Reshaping a small helical binder for the lipoprotein Blc

The starting design was a 63-residue minibinder, with two helices lying across the strands and loops of its target, the outer membrane lipoprotein Blc from an unclassified Bacteroidota. All structures and effects here were predicted, and no binding measurements were involved.

Target: MKQRILILLLSVFLFSCSSNPDLPVVEKVDIGKYMGTWYEIAALPITAKKKCSCNKIDFELADDNSYIRIIESCIKKEKQGAILGKAFVDESSGNAKWEVEHFWPFTDELFIIALADDYSWCMTGNPNRKELSIYSRKSTLADSLYNDLVKQASDLNFDTSRIVKVVHNCN

Starting design: MSEEDYKILMKMGSIAEALGISPEELEKILDEFKKQGLTTAKAALEEFKKLYSGVDISAFFDD

This is the structural model for those sequences.
């Protein structure tokens, strides 16, 4: 029967596309050097940040070094928007795999997938490929470096057609 | 975390910034809500509004 053959062929195609490979991370991160302010150059967008400008993330070690305080901020309708989080570092990953808790039992994964030797820029992503951010210590990034990072993200199965550059015009 | 939860947490952070509440102070407030057994972003926002009920924050909820 023609319909049963078509259903079988569809099933075979579905089984051949099962999951993303593991997301590789940088070999080692010096947590102290990684702390401080990062400007978001570009990201795979989330709805809550669509009208945001001047996006940045601040990392601060807690006083007892047991977690990293995360402060994500942007300007939305001329008002400062902010969200807090706590990051717990997997030291066995070379400090490159973090779990982020914003308030409750749900956690997100933040993997450091590219990092400049001088800590002037980085790229982070979630292993599910739904979240990606390109960060710089300055609110700008050289075009050739940006294009190279986008190509690296595309090679890692991120949907780079959906990347949006952040507007930095807050003086 | 859901898109609605993220929006609620972002709104609470915006209110805190407008009121001059430092990130460290807001973190302590949220930690206290967790200790009280608040398990939803919505419940946390409602308790936060009670702490600042003497301040007009209505402009943050009209959008």
């Amino acid at each position: 029967m023609k319909q049963r053959i078509l259903i079988l062929l569809l099933s075979v195609f579905l089984f051949s596309c099962s999951s993303n490979p593991d997301l590789p991370v940088v070999e080692k991160v010096d947590i102290g050097k990684y702390m401080g302010t990062w400007y978001e150059i570009a990201a795979l967008p989330i709805t809550a940040k669509k009208k945001c400008s001047c996006n940045k993330i601040d990392f601060e070690l807690a006083d007892d070094n047991s977690y990293i305080r995360i402060i994500e901020s942007c300007i939305k309708k001329e008002k400062q928007g902010a969200i807090l989080g706590k990051a717990f570092v997997d030291e066995s990953s070379g400090n490159a795999k973090w779990e982020v808790e914003h308030f409750w039992p749900f956690t997100d994964e933040l993997f450091i997938i590219a990092l400049a030797d001088d800590y002037s820029w980085c790229m982070t992503g979630n292993p599910n490929r739904k979240e990606l951010s390109i960060y710089s210590r300055k609110s700008t990034l050289a075009d050739s470096l940006y294009n190279d990072l986008v190509k690296q993200a595309s090679d890692l199965n991120f949907d780079t057609s959906r990347i949006v550059k952040v507007v930095h015009n807050c003086n | 975390m859901s898109e609605e939860d993220y929006k609620i947490l972002m709104k609470m952070g915006s209110i805190a910034e407008a009121l001059g509440i430092s990130p460290e102070e807001l973190e302590k407030i949220l930690d206290e809500f967790k200790k009280q057994g608040l398990t939803t972003a919505k419940a946390a926002l409602e308790e936060f509004k009670k702490l600042y009920s003497g301040v007009d924050i209505s402009a943050f909820f009209d959008d």

On the binder's first helix, Y6, L9 and M10 gathered around target I83. On the second, E27 met target Y67, R69 and K86, while D31 and K34 formed salt bridges with target K86 and E101. The third helix touched target F103. Each trial made one or more replacements in the running best.

1. S14I outperformed the starting design in silico. The serine had hydrogen-bonded to the backbone of target Q80, whereas isoleucine packed against target K79 and G81, and binder Y6 gained a hydrogen bond to target D108. Covering this stretch of strand with a nonpolar group was apparently worth more than the serine's bond. I14 was carried forward.

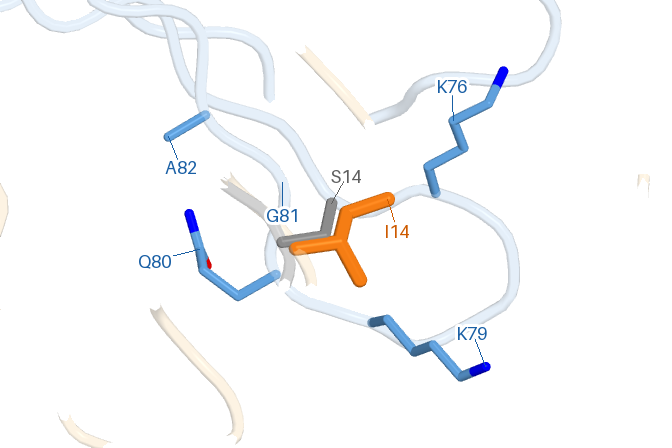
S14I beside target K79, Q80 and G81, with the old side chain in gray, the new one in orange and target residues in blue. Here and below, any dashes link polar atoms that lie close in one sampled model; the text goes by what most predictions agree on, which may be fewer bonds.

2. With M10N/E27A/K50E/L51R, predicted affinity fell sharply, and the binder could not be placed reliably. M10 had covered target A48 and G81 to I83, and E27 had bonded to target Y67 and R69, while positions 50 and 51 made no lasting contact. Losing either the nonpolar cover or the acid could have been costly.

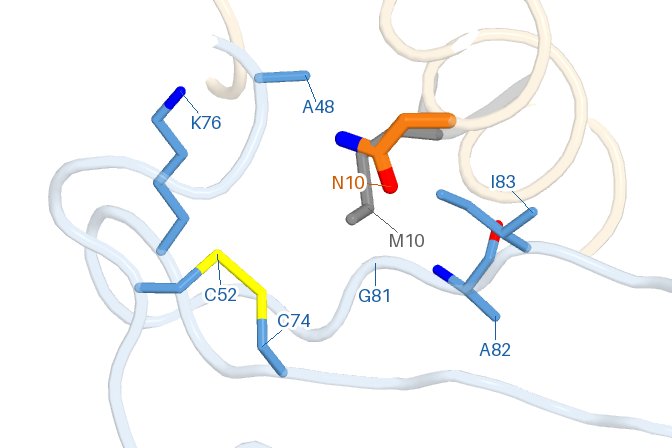
M10N with target A48, G81, A82 and I83.

3. E3D left predicted affinity about level. Aspartate kept the glutamate's hydrogen bond and packing with target T47, so the shorter acid seemed to reach well enough.

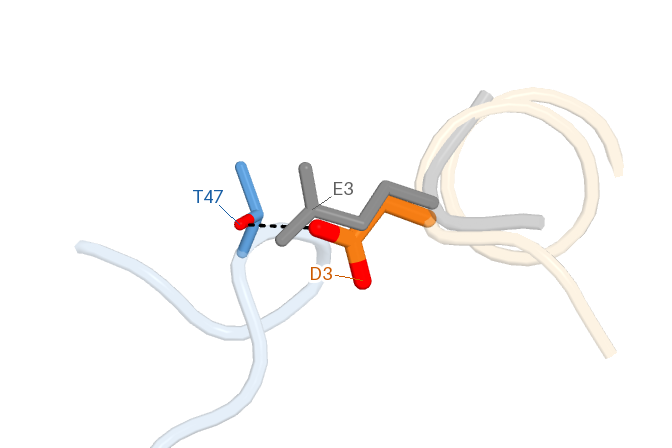
E3D beside target T47.

4. E3K also performed on a par with the running best in silico. Lysine still rested on target T47 but made no hydrogen bond, suggesting that neither that bond nor the negative charge mattered much.

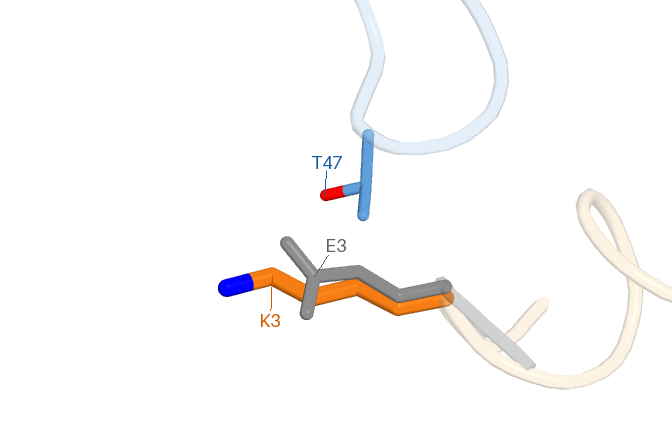
E3K beside target T47.

5. M10L/I14K/E17N/E24K underperformed in silico. Leucine retained target G81 to I83 but lost A48, and K14 kept target G81 but lost K79. New polar links, from N17 to the backbone of target Q80 and from K24 to target D63, did not compensate. Putting a positive charge at 14, near the target's lysines, may have hurt, though it was not tested alone.

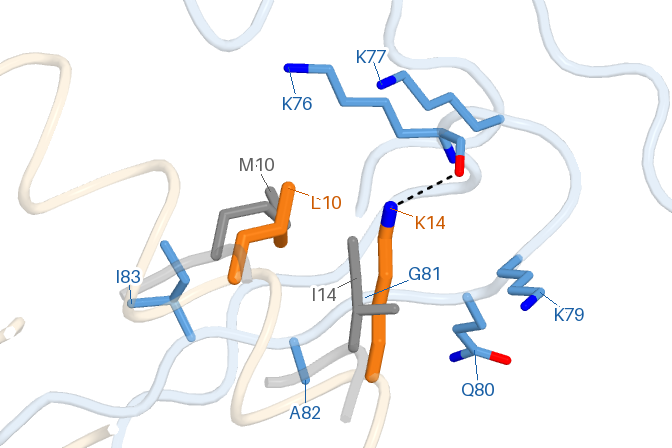
M10L and I14K near target K79, G81, A82 and I83.

6. E3P/K7R/E24V/F33L made little difference to predicted affinity. Proline only grazed target T47, arginine kept the lysine's contacts with target T47 and A48, and valine remained at the fringe of target R69. L33 settled against target F103 as binder M1 and L9 left it, perhaps an even exchange.

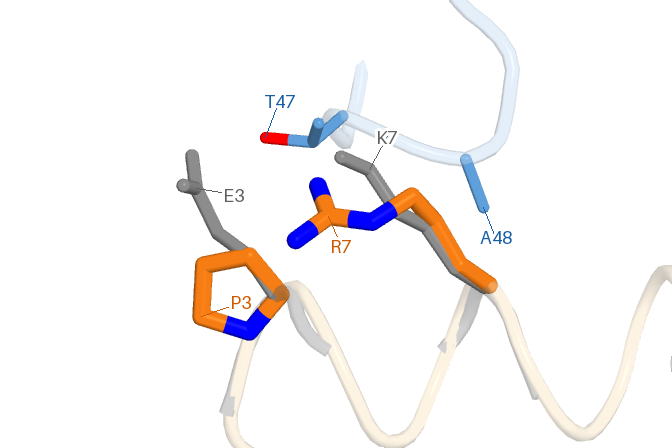
K7R and E3P beside target T47 and A48.

7. Predicted affinity dropped steeply with E27D. Aspartate preserved the salt bridge to target R69 but lost the hydrogen bond to target Y67 and the packing against Y67, R69 and K86. Charge alone was evidently insufficient: glutamate's extra methylene probably let it reach the tyrosine while lying against its neighbours.

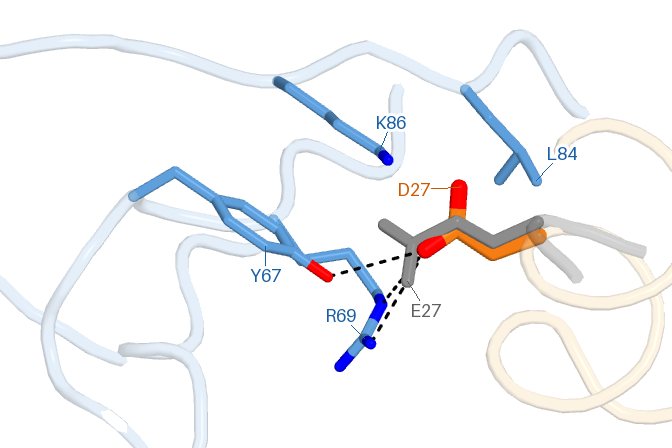
E27D among target Y67, R69, L84 and K86.

8. L9E/E24Q/D31Y/L38I underperformed by a wide margin in silico, leaving no dependable binding position. L9 had nestled against target I83, H102 and F103, a largely nonpolar setting ill suited to an acid. D31Y also removed the acid that paired with target K86, and L38's backbone had bonded to target W104. The damage could not be pinned on one replacement.

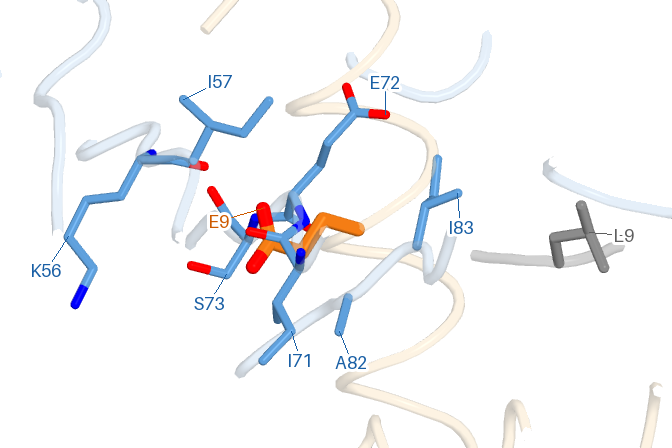
L9E, overlaid on the earlier design's pose, near target I71, E72, A82 and I83.

9. For M1Y/K7E/E17K/L26E, predicted affinity fell. This was despite new hydrogen bonds from Y1 to the backbone of the target's H102 loop and a salt bridge from E7 to target K76. K17 still touched target Q80. One plausible cost was E26, which placed a charge against target L84 where two leucines had met.

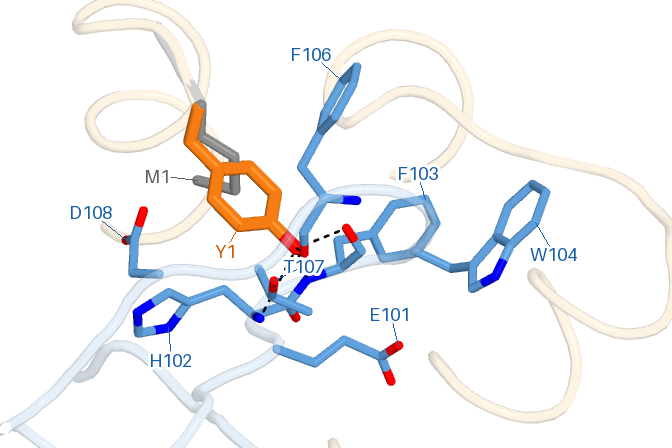
M1Y beside target H102, F103 and F106.

10. P23K roughly matched the running best in silico. Proline had touched target I71, and the longer lysine also reached target A82 and L84. The wider contact brought no evident benefit.

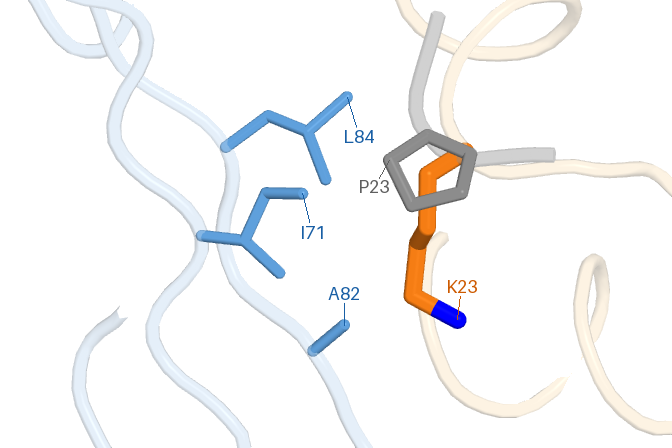
P23K with target I71, A82 and L84.

11. E3S/G13K/K34M/L38I sent predicted affinity far down, and no convincing complex emerged. Methionine could not reproduce K34's salt bridge with target E101, and a lysine at 13 may have crowded target Q80 and A82, which glycine had only brushed. Position 3 had already proved tolerant, while L38I, shared with trial 8, remained another suspect.

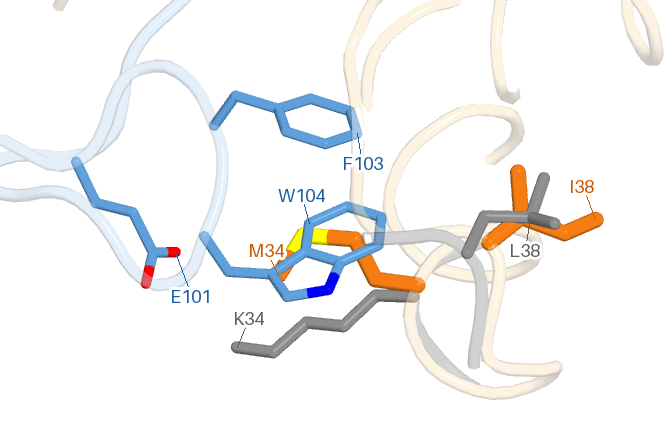
K34M and L38I, overlaid on the earlier design's pose, near target E101, F103 and W104.

12. L30G heavily underperformed in silico. Leucine had only skimmed target L84 and W104, and glycine similarly skimmed target F103 and W104, so direct contacts explained little. Glycine probably loosened the second helix and left a cavity, which would fit the rearranged contacts of binder M1, Y6 and M10.

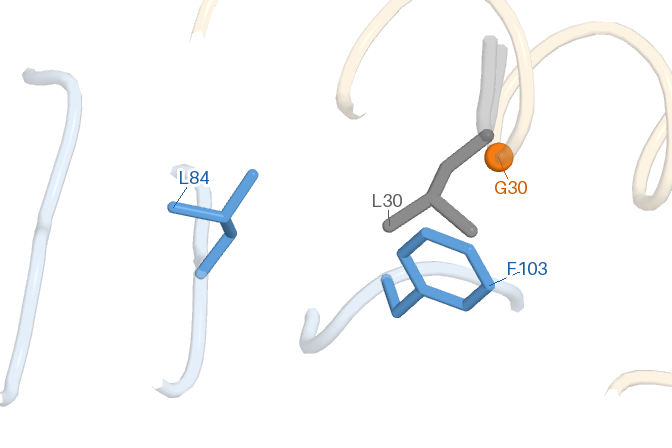
L30G near target L84 and F103.

13. E27A on its own caused a large fall in predicted affinity, with no reliable placement of the binder. Alanine could supply neither the hydrogen bond to target Y67 nor the salt bridge to target R69. This replacement alone could therefore have accounted for trial 2.

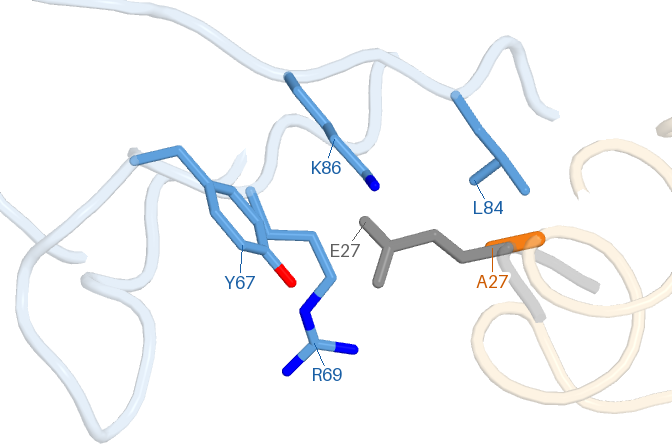
E27A among target Y67, R69, L84 and K86.

14. After A59Q, predicted affinity was essentially unchanged. The alanine, in the binder's tail, had scarcely reached target K79, and glutamine made no persistent contact, so little was at stake.

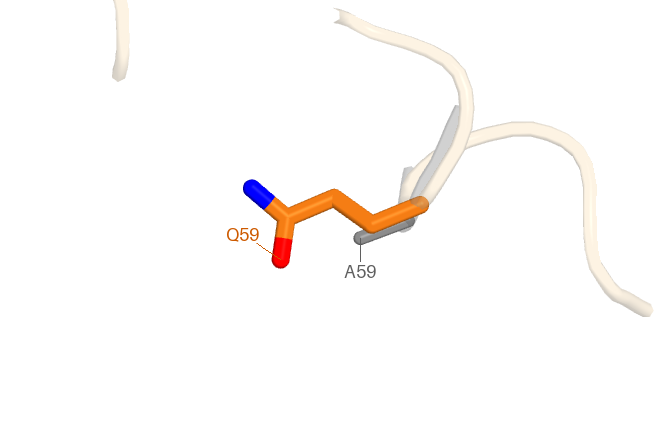
A59Q, with no target residue close enough to be drawn.

15. M1I/L26V/K34W/T39V underperformed severely in silico. I1 kept target H102 and gained a backbone bond to target D108, but lost target F103 and F106. V26 stayed on target L84, and both W34 and V39 packed against target W104. The salt bridge to target E101 disappeared, a possible cause shared with trial 11, although neither trial isolated it.

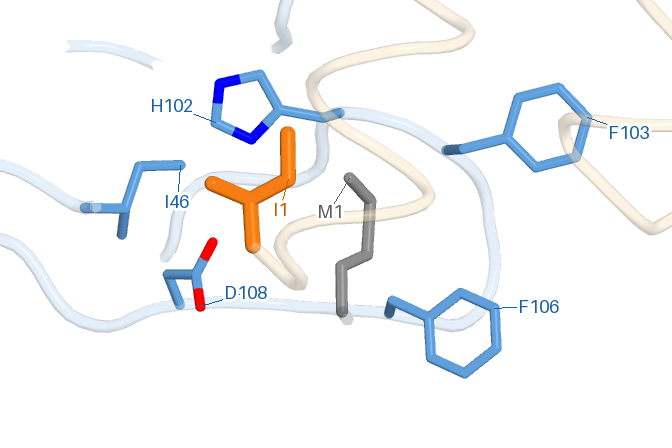
M1I near target H102, F103, F106 and D108.

16. With E3D/M10L/E17N/E24R, predicted affinity rose. D3 added hydrogen bonds to the backbone of target T47 and A48. L10 exchanged target A48 and A82 for C74 while keeping G81 and I83, and N17 stayed on target Q80. R24 formed a salt bridge with target E60, despite lying close to the like charge of target R69. E3D alone had been neutral and M10L/E17N had appeared in trial 5, so keeping I14 and adding R24 may have made the difference, but no single replacement could be credited. All four were carried forward.

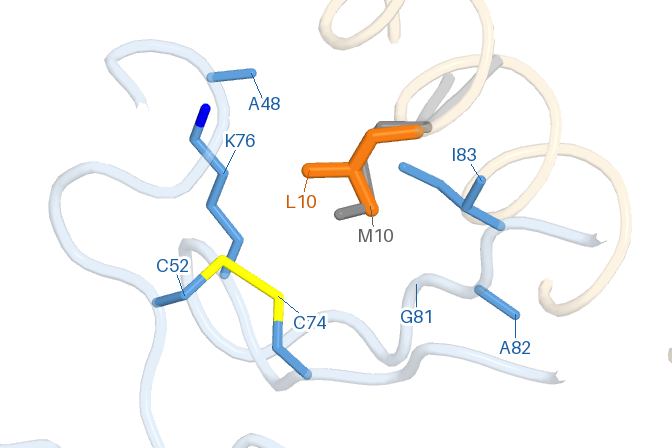
M10L with target C74, G81 and I83.

17. M12Q lowered predicted affinity drastically, and the binder no longer had a trustworthy position. M12 had made no sustained contact with the target, so the interface offered no explanation. The methionine may have helped hold the binder's helices together, a job less suited to polar glutamine.

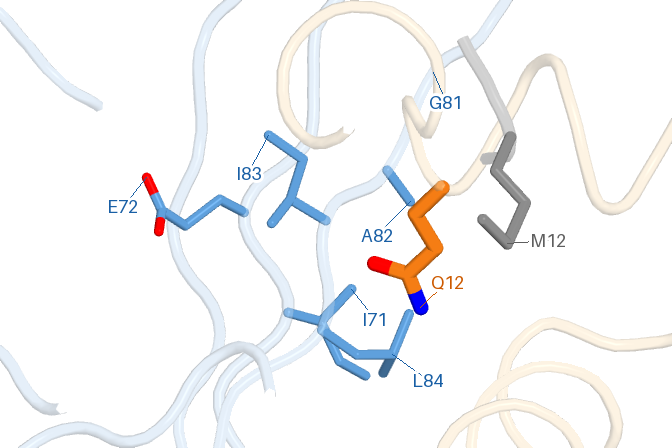
M12Q, overlaid on the earlier design's pose, near target G81, A82, I83 and L84.

The overall best came from trial 16. It carried E3D/M10L/S14I/E17N/E24R and far outperformed the starting design in silico.

Final design: MSDEDYKILLKMGIIANALGISPRELEKILDEFKKQGLTTAKAALEEFKKLYSGVDISAFFDD

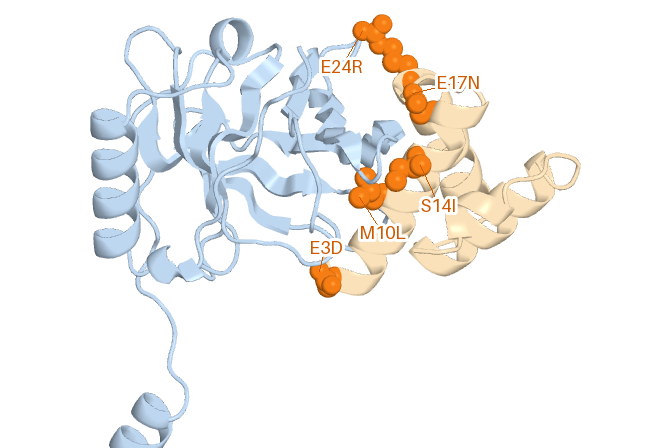
The final complex, with the target in pale blue, the binder in pale orange and the side chains that differ from the start as orange spheres.

For this target, the predictions favored nonpolar side chains along the strand from K79 to L84, with charged partners alongside. The clearest preferences were glutamate at binder position 27, long enough to engage both target Y67 and R69, and isoleucine over serine at 14. Combined replacements gave weaker support for nonpolar residues at 9, 10 and 26, and for D31, K34 and R24 opposite target K86, E101 and E60. Binder positions 3, 23 and 59 tolerated the changes tried.

The predictions argued against shortening E27 and, less firmly, against placing charges on the nonpolar patch or giving up the K34 salt bridge. They also favored preserving L30 and M12, which probably supported the binder's own fold despite making modest or no contact with the target.